# Designing a minibinder against Ignisphaera Rpo4

A surface that mixes greasy and polar side chains poses two problems at once. A binder must cover the hydrocarbon without crowding it, and it must supply partners for any polar groups it shields from water. Such a surface is found on Rpo4, a subunit of the DNA-directed RNA polymerase of Ignisphaera.

Target sequence: MAYEVLEFHDIPNAVAKKLLEKYFQKLGGNVSELARAVMEYLDRVVKCDEDVAEELYNELKKYGFKEASISMILNIIPQSIDELKTLLVFEESIPDENVLKGIVEEINRSCSGKKA

Starting binder, 74 residues: GLSKEEAIQLLRDMKEIAEFTGGIISNSLAVSVAYQASPKIRKEAAQILKDGKKEKKTAKEVIEELIELVEKQQ

Modelled complex:
């Protein structure tokens, strides 16, 4: 089942939003009040389409980043190299600043239509 | 941003439904709420995420730690 596969991976909010939409639709109104607060949050903060987020996730893995780092990068959408560095606290080493700049630019280019 | 009170309530709502969502409410989702509540607690929230992944904590356990963290901030 799709839900149980996700227990082995940290996922970005864009993916969680899509999956929770499906999950809550199956339940009908049983949990609609509690689900509403979570879905409203996700509507406010998710900046990338789910498929874009999955593609970026796979690209970020190529740098050797841990899944939790990648998920937080895609959840926060860092606007600067300094902000990106704060999301790499799990990592043994940080790429050169020219690499970090490219990452910030690619993420923001890919998700630009979803800001505010 | 989220106010402190909004973040705590949202984390409580997430805690209530986490066990019913089969892992979709992940540790990173919960930690993102703390990030939105305050830049001052982001290092501590990141540490909670790191320790939770290393120790394989459930989202419910991580959420409880995050509520305490948000409650303590000024």
């Amino acid at each position: 089942m799709a839900y149980e596969v996700l227990e082995f991976h940290d996922i970005p909010n864009a993916v969680a939003k899509k999956l929770l939409e499906k999950y809550f639709q199956k339940l009908g109104g049983n949990v609609s009040e509690l689900a509403r607060a979570v879905m409203e949050y996700l509507d406010r903060v998710v900046k990338c389409d789910e498929d874009v987020a999955e593609e970026l996730y796979n690209e970020l893995k190529k740098y050797g980043f841990k899944e939790a780092s990648i998920s937080m990068i895609l959840n926060i959408i860092p606007q600067s190299i300094d902000e990106l560095k704060t999301l790499l606290v799990f990592e043994e080493s940080i790429p050169d600043e020219n690499v970090l700049k490219g990452i910030v630019e690619e993420i923001n280019r890919s998700c630009s239509g979803k800001k505010a | 941003g989220l106010s402190k009170e909004e973040a705590i309530q949202l984390l409580r709502d997430m805690k209530e439904i986490a066990e019913f969502t089969g892992g979709i409410i992940s540790n990173s989702l919960a930690v993102s709420v703390a990030y939105q509540a305050s830049p001052k607690i982001r290092k501590e929230a990141a540490q909670i995420l790191k320790d939770g992944k290393k120790e394989k904590k459930t989202a419910k356990e991580v959420i409880e730690e995050l509520i305490e963290l948000v409650e303590k901030q000024q």

The binder's first helix and the loop after it lie against the target's Leu20, Tyr23, Leu34, Val38 and Tyr41. Its second and third helices reach the target's Asp10, Met72, Leu87 and Phe90. Each variant is made from the template, meaning the best design so far, and compared with it. All structures and changes in binding come from a computer model, not from measurement.

## L29W/A46S

Binder Leu29, in helix 2, packs against target Tyr41, while Ala46, in helix 3, grazes target Val89 and Phe90. When L29W/A46S is introduced, predicted binding declines sharply, and the variant is set aside.

The model finds no reliable bound arrangement. Tryptophan may be too bulky, or serine too polar for its greasy neighbours, but the two effects cannot be separated.

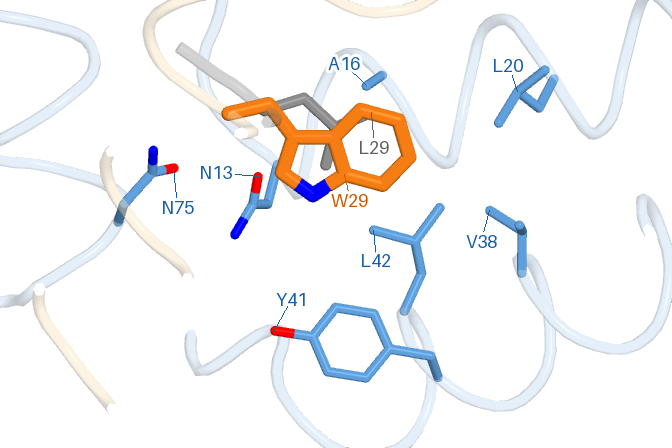
L29W near target Tyr41 and Leu42, with the old side chain gray, the new one orange and target residues blue. These views use one predicted model apiece and draw its polar contacts as dashes; some don't hold up in repeat predictions, and the text doesn't count them.

## S32K/Y35N

In helix 2, binder Ser32 hydrogen-bonds to target Asn13 and Tyr41, and Tyr35 rests on target Met72, Ile76 and Leu87. With S32K/Y35N, the binder's computed hold loosens greatly, so the template stays.

No dependable pose emerges. Lysine puts a long, charged chain in a small polar residue's place, and asparagine gives up a broad ring. Either could be responsible.

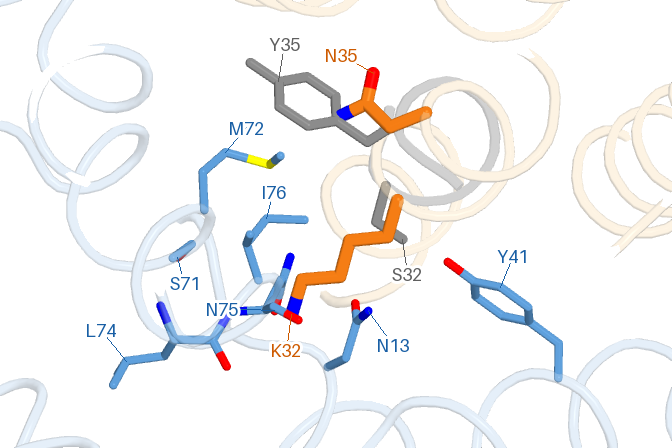
S32K/Y35N laid onto the template's pose, near target Asn13, Tyr41, Met72 and Ile76.

## S28N/S32F/Y35F

Binder Ser28, in helix 2, hydrogen-bonds to target Asp10. Here it changes along with the hydrogen-bonding Ser32 and the packed Tyr35. The combination is predicted to hurt binding badly and is dropped.

The complex cannot be modelled with confidence. Phenylalanine keeps the ring at 35 but is large and cannot hydrogen-bond at 32, making S32F a plausible, though unproven, cause.

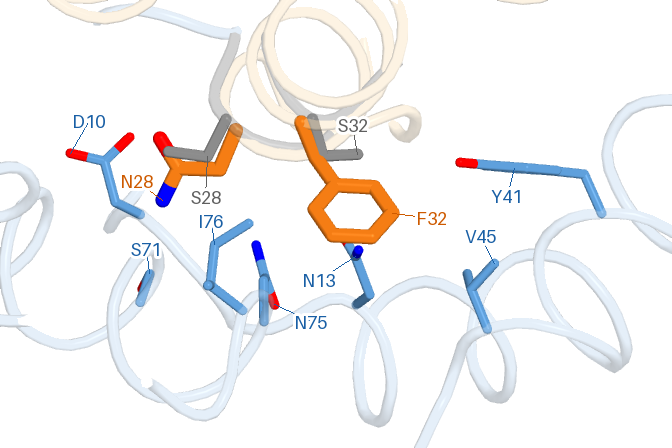
S28N and S32F near target Asp10, Asn13, Tyr41 and Asn75.

## T21P/S26H/A46E

In the binder's loop, Thr21 packs against target Leu20 and Tyr23, and Ser26 brushes target Asp10 and Ile11. Ala46 sits near target Phe90. If you make T21P/S26H/A46E, expected binding goes far down, and the template stands.

The model cannot settle on a placement. Proline may distort the loop, histidine may crowd it, or glutamate may bring charge too near a hydrophobic patch.

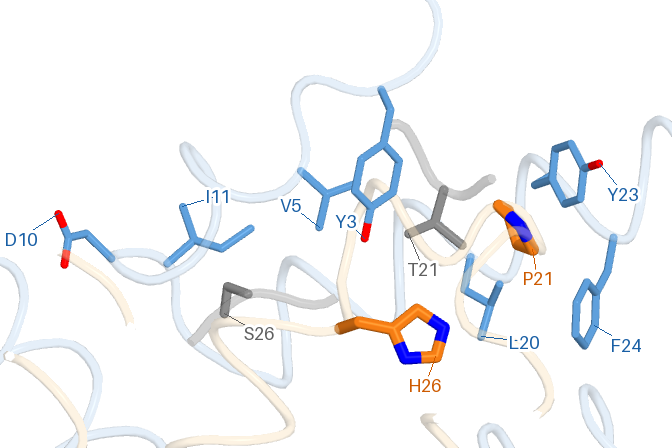
T21P and S26H near target Asp10, Ile11, Leu20 and Tyr23.

## L29M

Binder Leu29, which packs on target Tyr41, now changes alone. Modelled with the target, the L29M variant appears to be a stronger binder, and it becomes the template.

Met29 packs against target Leu42. Binder Ser32 now hydrogen-bonds to target Asn75, and binder Phe20 packs on target Tyr23, while contacts with target Leu34, Ala37 and Arg44 are lost. A flexible, unbranched side chain probably fits here better than leucine and lets the binder settle differently.

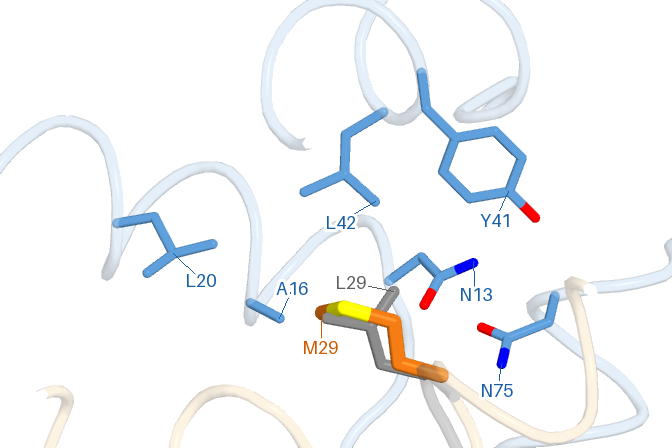
L29M near target Leu20, Tyr41 and Leu42.

## S32T/L49Q

Binder Ser32 hydrogen-bonds to target Asn75, and Leu49, in helix 3, packs against target Ala68, Met72 and Phe90. When S32T/L49Q is introduced, predicted binding improves, and both mutations are carried forward.

Thr32 keeps the hydrogen bond and also packs against Asn75, as its extra methyl group might suggest. Gln49 only skims target Asp10, Ala68 and Met72, and binder Phe20 loses its packing on target Tyr23. Threonine offers the more visible explanation, but neither mutation is tested alone.

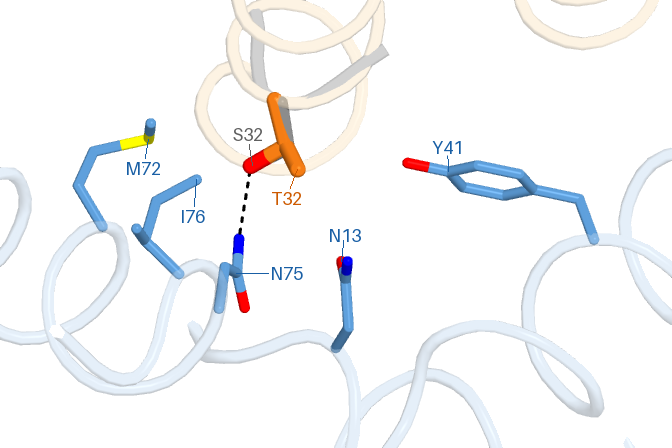
S32T near target Asn13, Tyr41 and Asn75.

## L10M/I24F/Y35S

Binder Leu10, in helix 1, packs on target Val38 and Tyr41. Ile24, in the loop, covers target Ala16, Leu19 and Leu20, and Tyr35 covers the patch around target Met72. With L10M/I24F/Y35S, the modelled hold loosens drastically, and the variant is discarded.

No credible complex is found. Serine would leave much of the Met72 patch bare, and phenylalanine may not fit the space that isoleucine fills. The blame cannot be assigned.

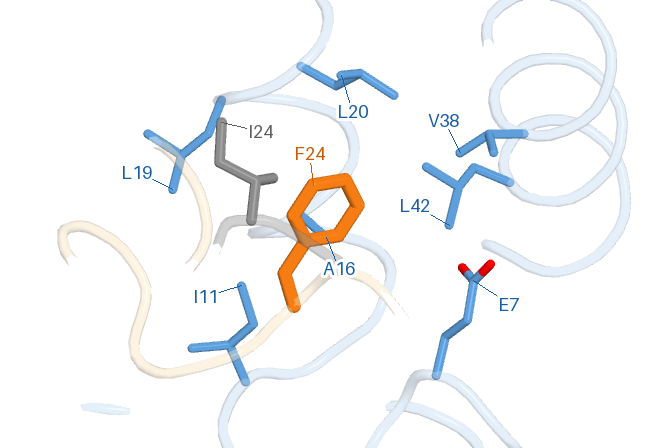
I24F near target Ala16, Leu19 and Leu20.

## S26N/N27Y/A46L

Binder Ser26 and Asn27, where the loop enters helix 2, lie lightly against target Asp10. Ala46 now packs on target Phe90. The three mutations together are predicted to help binding, giving a new template.

Leu46 reaches target Met72 and Thr86 as well as Phe90, while Asn26 and Tyr27 make only glancing contacts. Binder Ile24 gains packing on target Tyr23, and binder Lys53 forms a salt bridge with target Asp10. Leucine plausibly fills space that alanine leaves empty, although the gain belongs to the set.

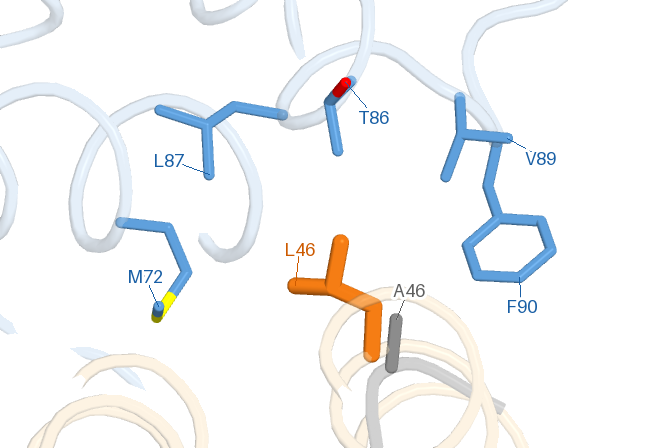
A46L near target Met72, Thr86 and Phe90.

## L10T

Binder Leu10 lies against target Val38 and Tyr41. If you make L10T, expected binding stays about level, and the template keeps leucine.

Thr10 retains Tyr41 but no longer reaches Val38. That contact seems dispensable, perhaps because binder Met14 also covers Val38.

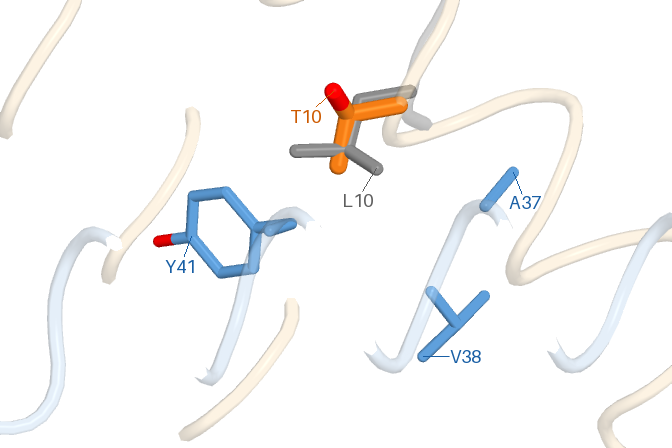
L10T near target Ala37, Val38 and Tyr41.

## I17L

Binder Ile17, in helix 1, packs on target Leu34 and Ala35. In the model, I17L seems no different as a binder, and it is not adopted.

Leu17 touches the target's Phe24, Val31, Leu34 and Val38. Both isomers apparently cover this greasy surface adequately, so a wider spread of contacts need not mean a better design.

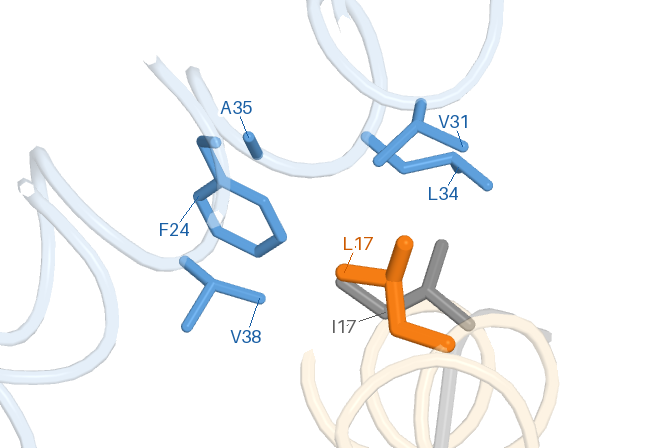
I17L near target Phe24, Val31, Leu34 and Val38.

## S28H/Y35R

Binder Ser28 now hydrogen-bonds to target Asp10 through both side chain and backbone, and to target Asn75 through its backbone. Tyr35 still lies on target Met72, Ile76 and Leu87. When S28H/Y35R is introduced, predicted binding declines steeply, and the template is retained.

The model yields no trustworthy pose. Histidine may overfill a close polar junction, while arginine brings charge to a hydrophobic patch. Every variant that replaces Tyr35 fares very poorly, but each carries other mutations too.

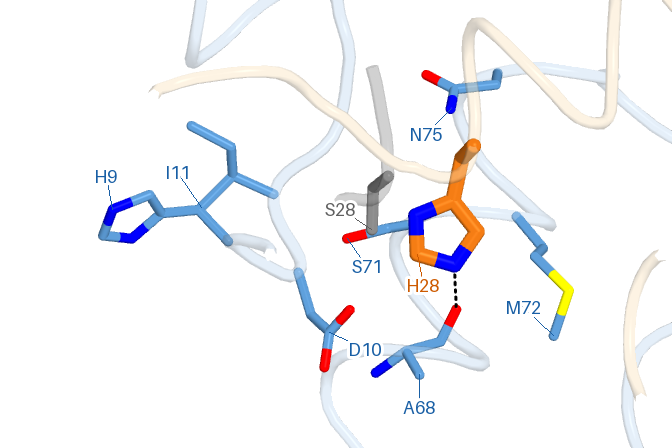
S28H near target Asp10, Ile11 and Asn75.

## V33I

Binder Val33, in helix 2, packs against target Tyr41. With V33I, the computed hold is essentially unchanged, so valine stays.

Ile33 touches the same ring, and binder Thr21 loses contact with target Phe24. The added carbon seems to find nothing new to cover.

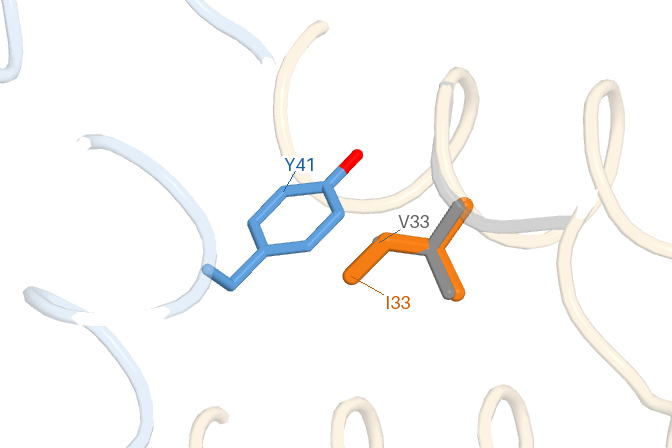
V33I beside target Tyr41.

## L46E

Binder Leu46 spans target Met72, Thr86 and Phe90. L46E is predicted to hurt binding and is not kept.

Glu46 packs only on Phe90. This single mutation supports a role for leucine's hydrophobic bulk: a carboxylate is costly to strip of water and probably gains little against this largely nonpolar patch.

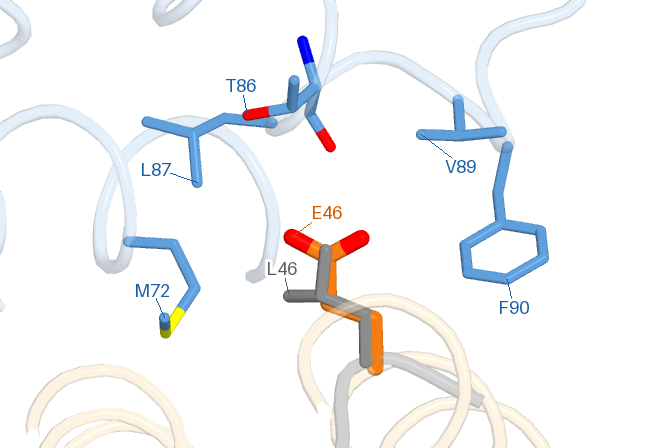
L46E near target Met72, Thr86 and Phe90.

## Y27L/V31M

In helix 2, binder Tyr27 skims target Phe8, His9 and Asp10, while Val31 packs on target Met72. If you make Y27L/V31M, expected binding goes down, and the template remains.

Leu27 packs on Phe8 and Met31 on Met72, and new contacts appear with target Ile11, Val38 and Ala68. However, binder Leu46 loses Met72, and binder Gln49 loses the hydrogen bond it makes to Asp10 in this template. The longer Met31 may displace its neighbours, though Y27L could also contribute.

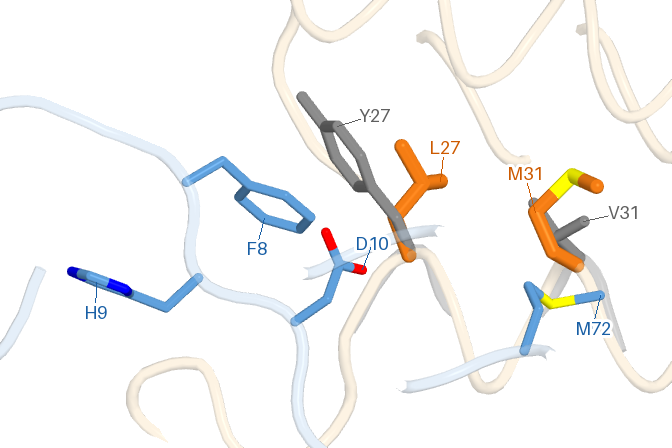
Y27L/V31M near target Phe8, His9, Asp10 and Met72.

## Q36E

Binder Gln36, in helix 2, hydrogen-bonds to target Tyr41. The modelled Q36E variant seems to bind about as well as the template, and it is not taken up.

Glu36 gives up that bond and packs against target Ile76. The bond may be worth little, or the new contact may offset its loss.

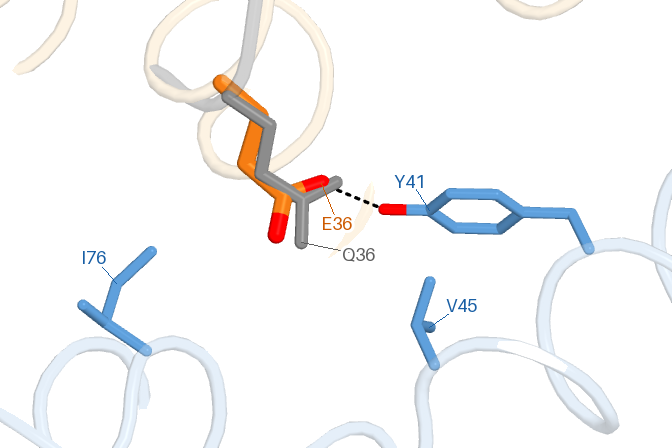
Q36E near target Tyr41, Val45 and Ile76.

## Q49R

Binder Gln49 hydrogen-bonds to target Asp10. When Q49R is introduced, predicted binding declines, and glutamine is kept.

Arginine might be expected to pair with aspartate, but Arg49 instead packs on target Ala68. The backbone hydrogen bond from binder Ser28 to target Asn75 also disappears. Arginine's length probably disturbs this polar network, and complementary charge alone does not make a salt bridge.

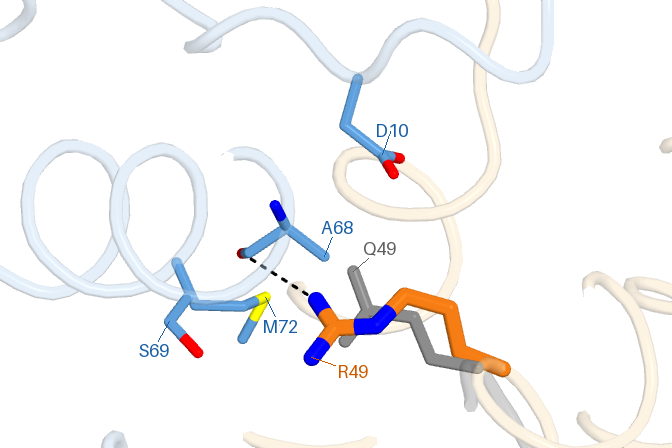
Q49R near target Asp10, Ala68 and Met72.

## The resulting design

The best design carries S26N/N27Y/L29M/S32T/A46L/L49Q. It is predicted to bind far better than the starting binder, and its interface is modelled with confidence.

Final sequence: GLSKEEAIQLLRDMKEIAEFTGGIINYSMAVTVAYQASPKIRKEALQIQKDGKKEKKTAKEVIEELIELVEKQQ

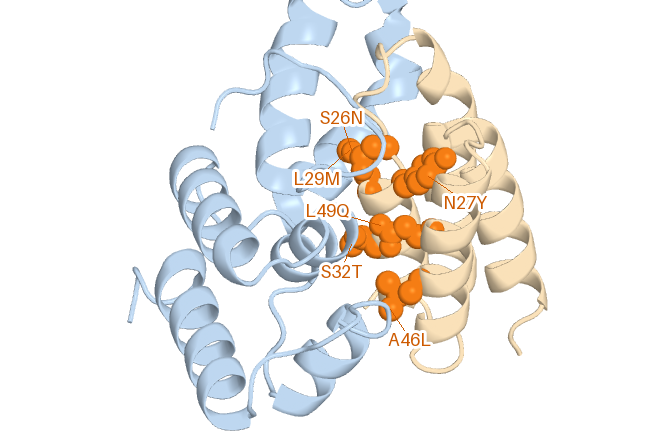
The whole final complex, with the target pale blue, the binder pale orange and side chains that differ from the start as orange spheres.

## What this target asks of a binder

The predictions favor well-fitted hydrophobic side chains around a compact polar centre. Flexible methionine suits binder position 29, against target Leu42, and leucine suits 46, against target Met72, Thr86 and Phe90. Binder Tyr35 and Val31 also cover Met72, and Ile24 covers the patch around target Leu20. These are prudent to keep, although none is tested alone.

At the polar centre, the favored design uses small hydroxyl-bearing residues: binder Ser28 for target Asp10 and Thr32 for target Asn75. Binder Gln49 and Lys53 give Asp10 further partners. Binder positions 10, 17, 33 and 36 tolerate the modest changes tried, with no predicted gain.

The clearest things to avoid are glutamate at binder position 46 and arginine at 49. On the weaker evidence of combined mutations, the predictions also disfavor bulky residues at 24, 28 and 32, tryptophan at 29, methionine at 31, proline at 21 and replacement of Tyr35.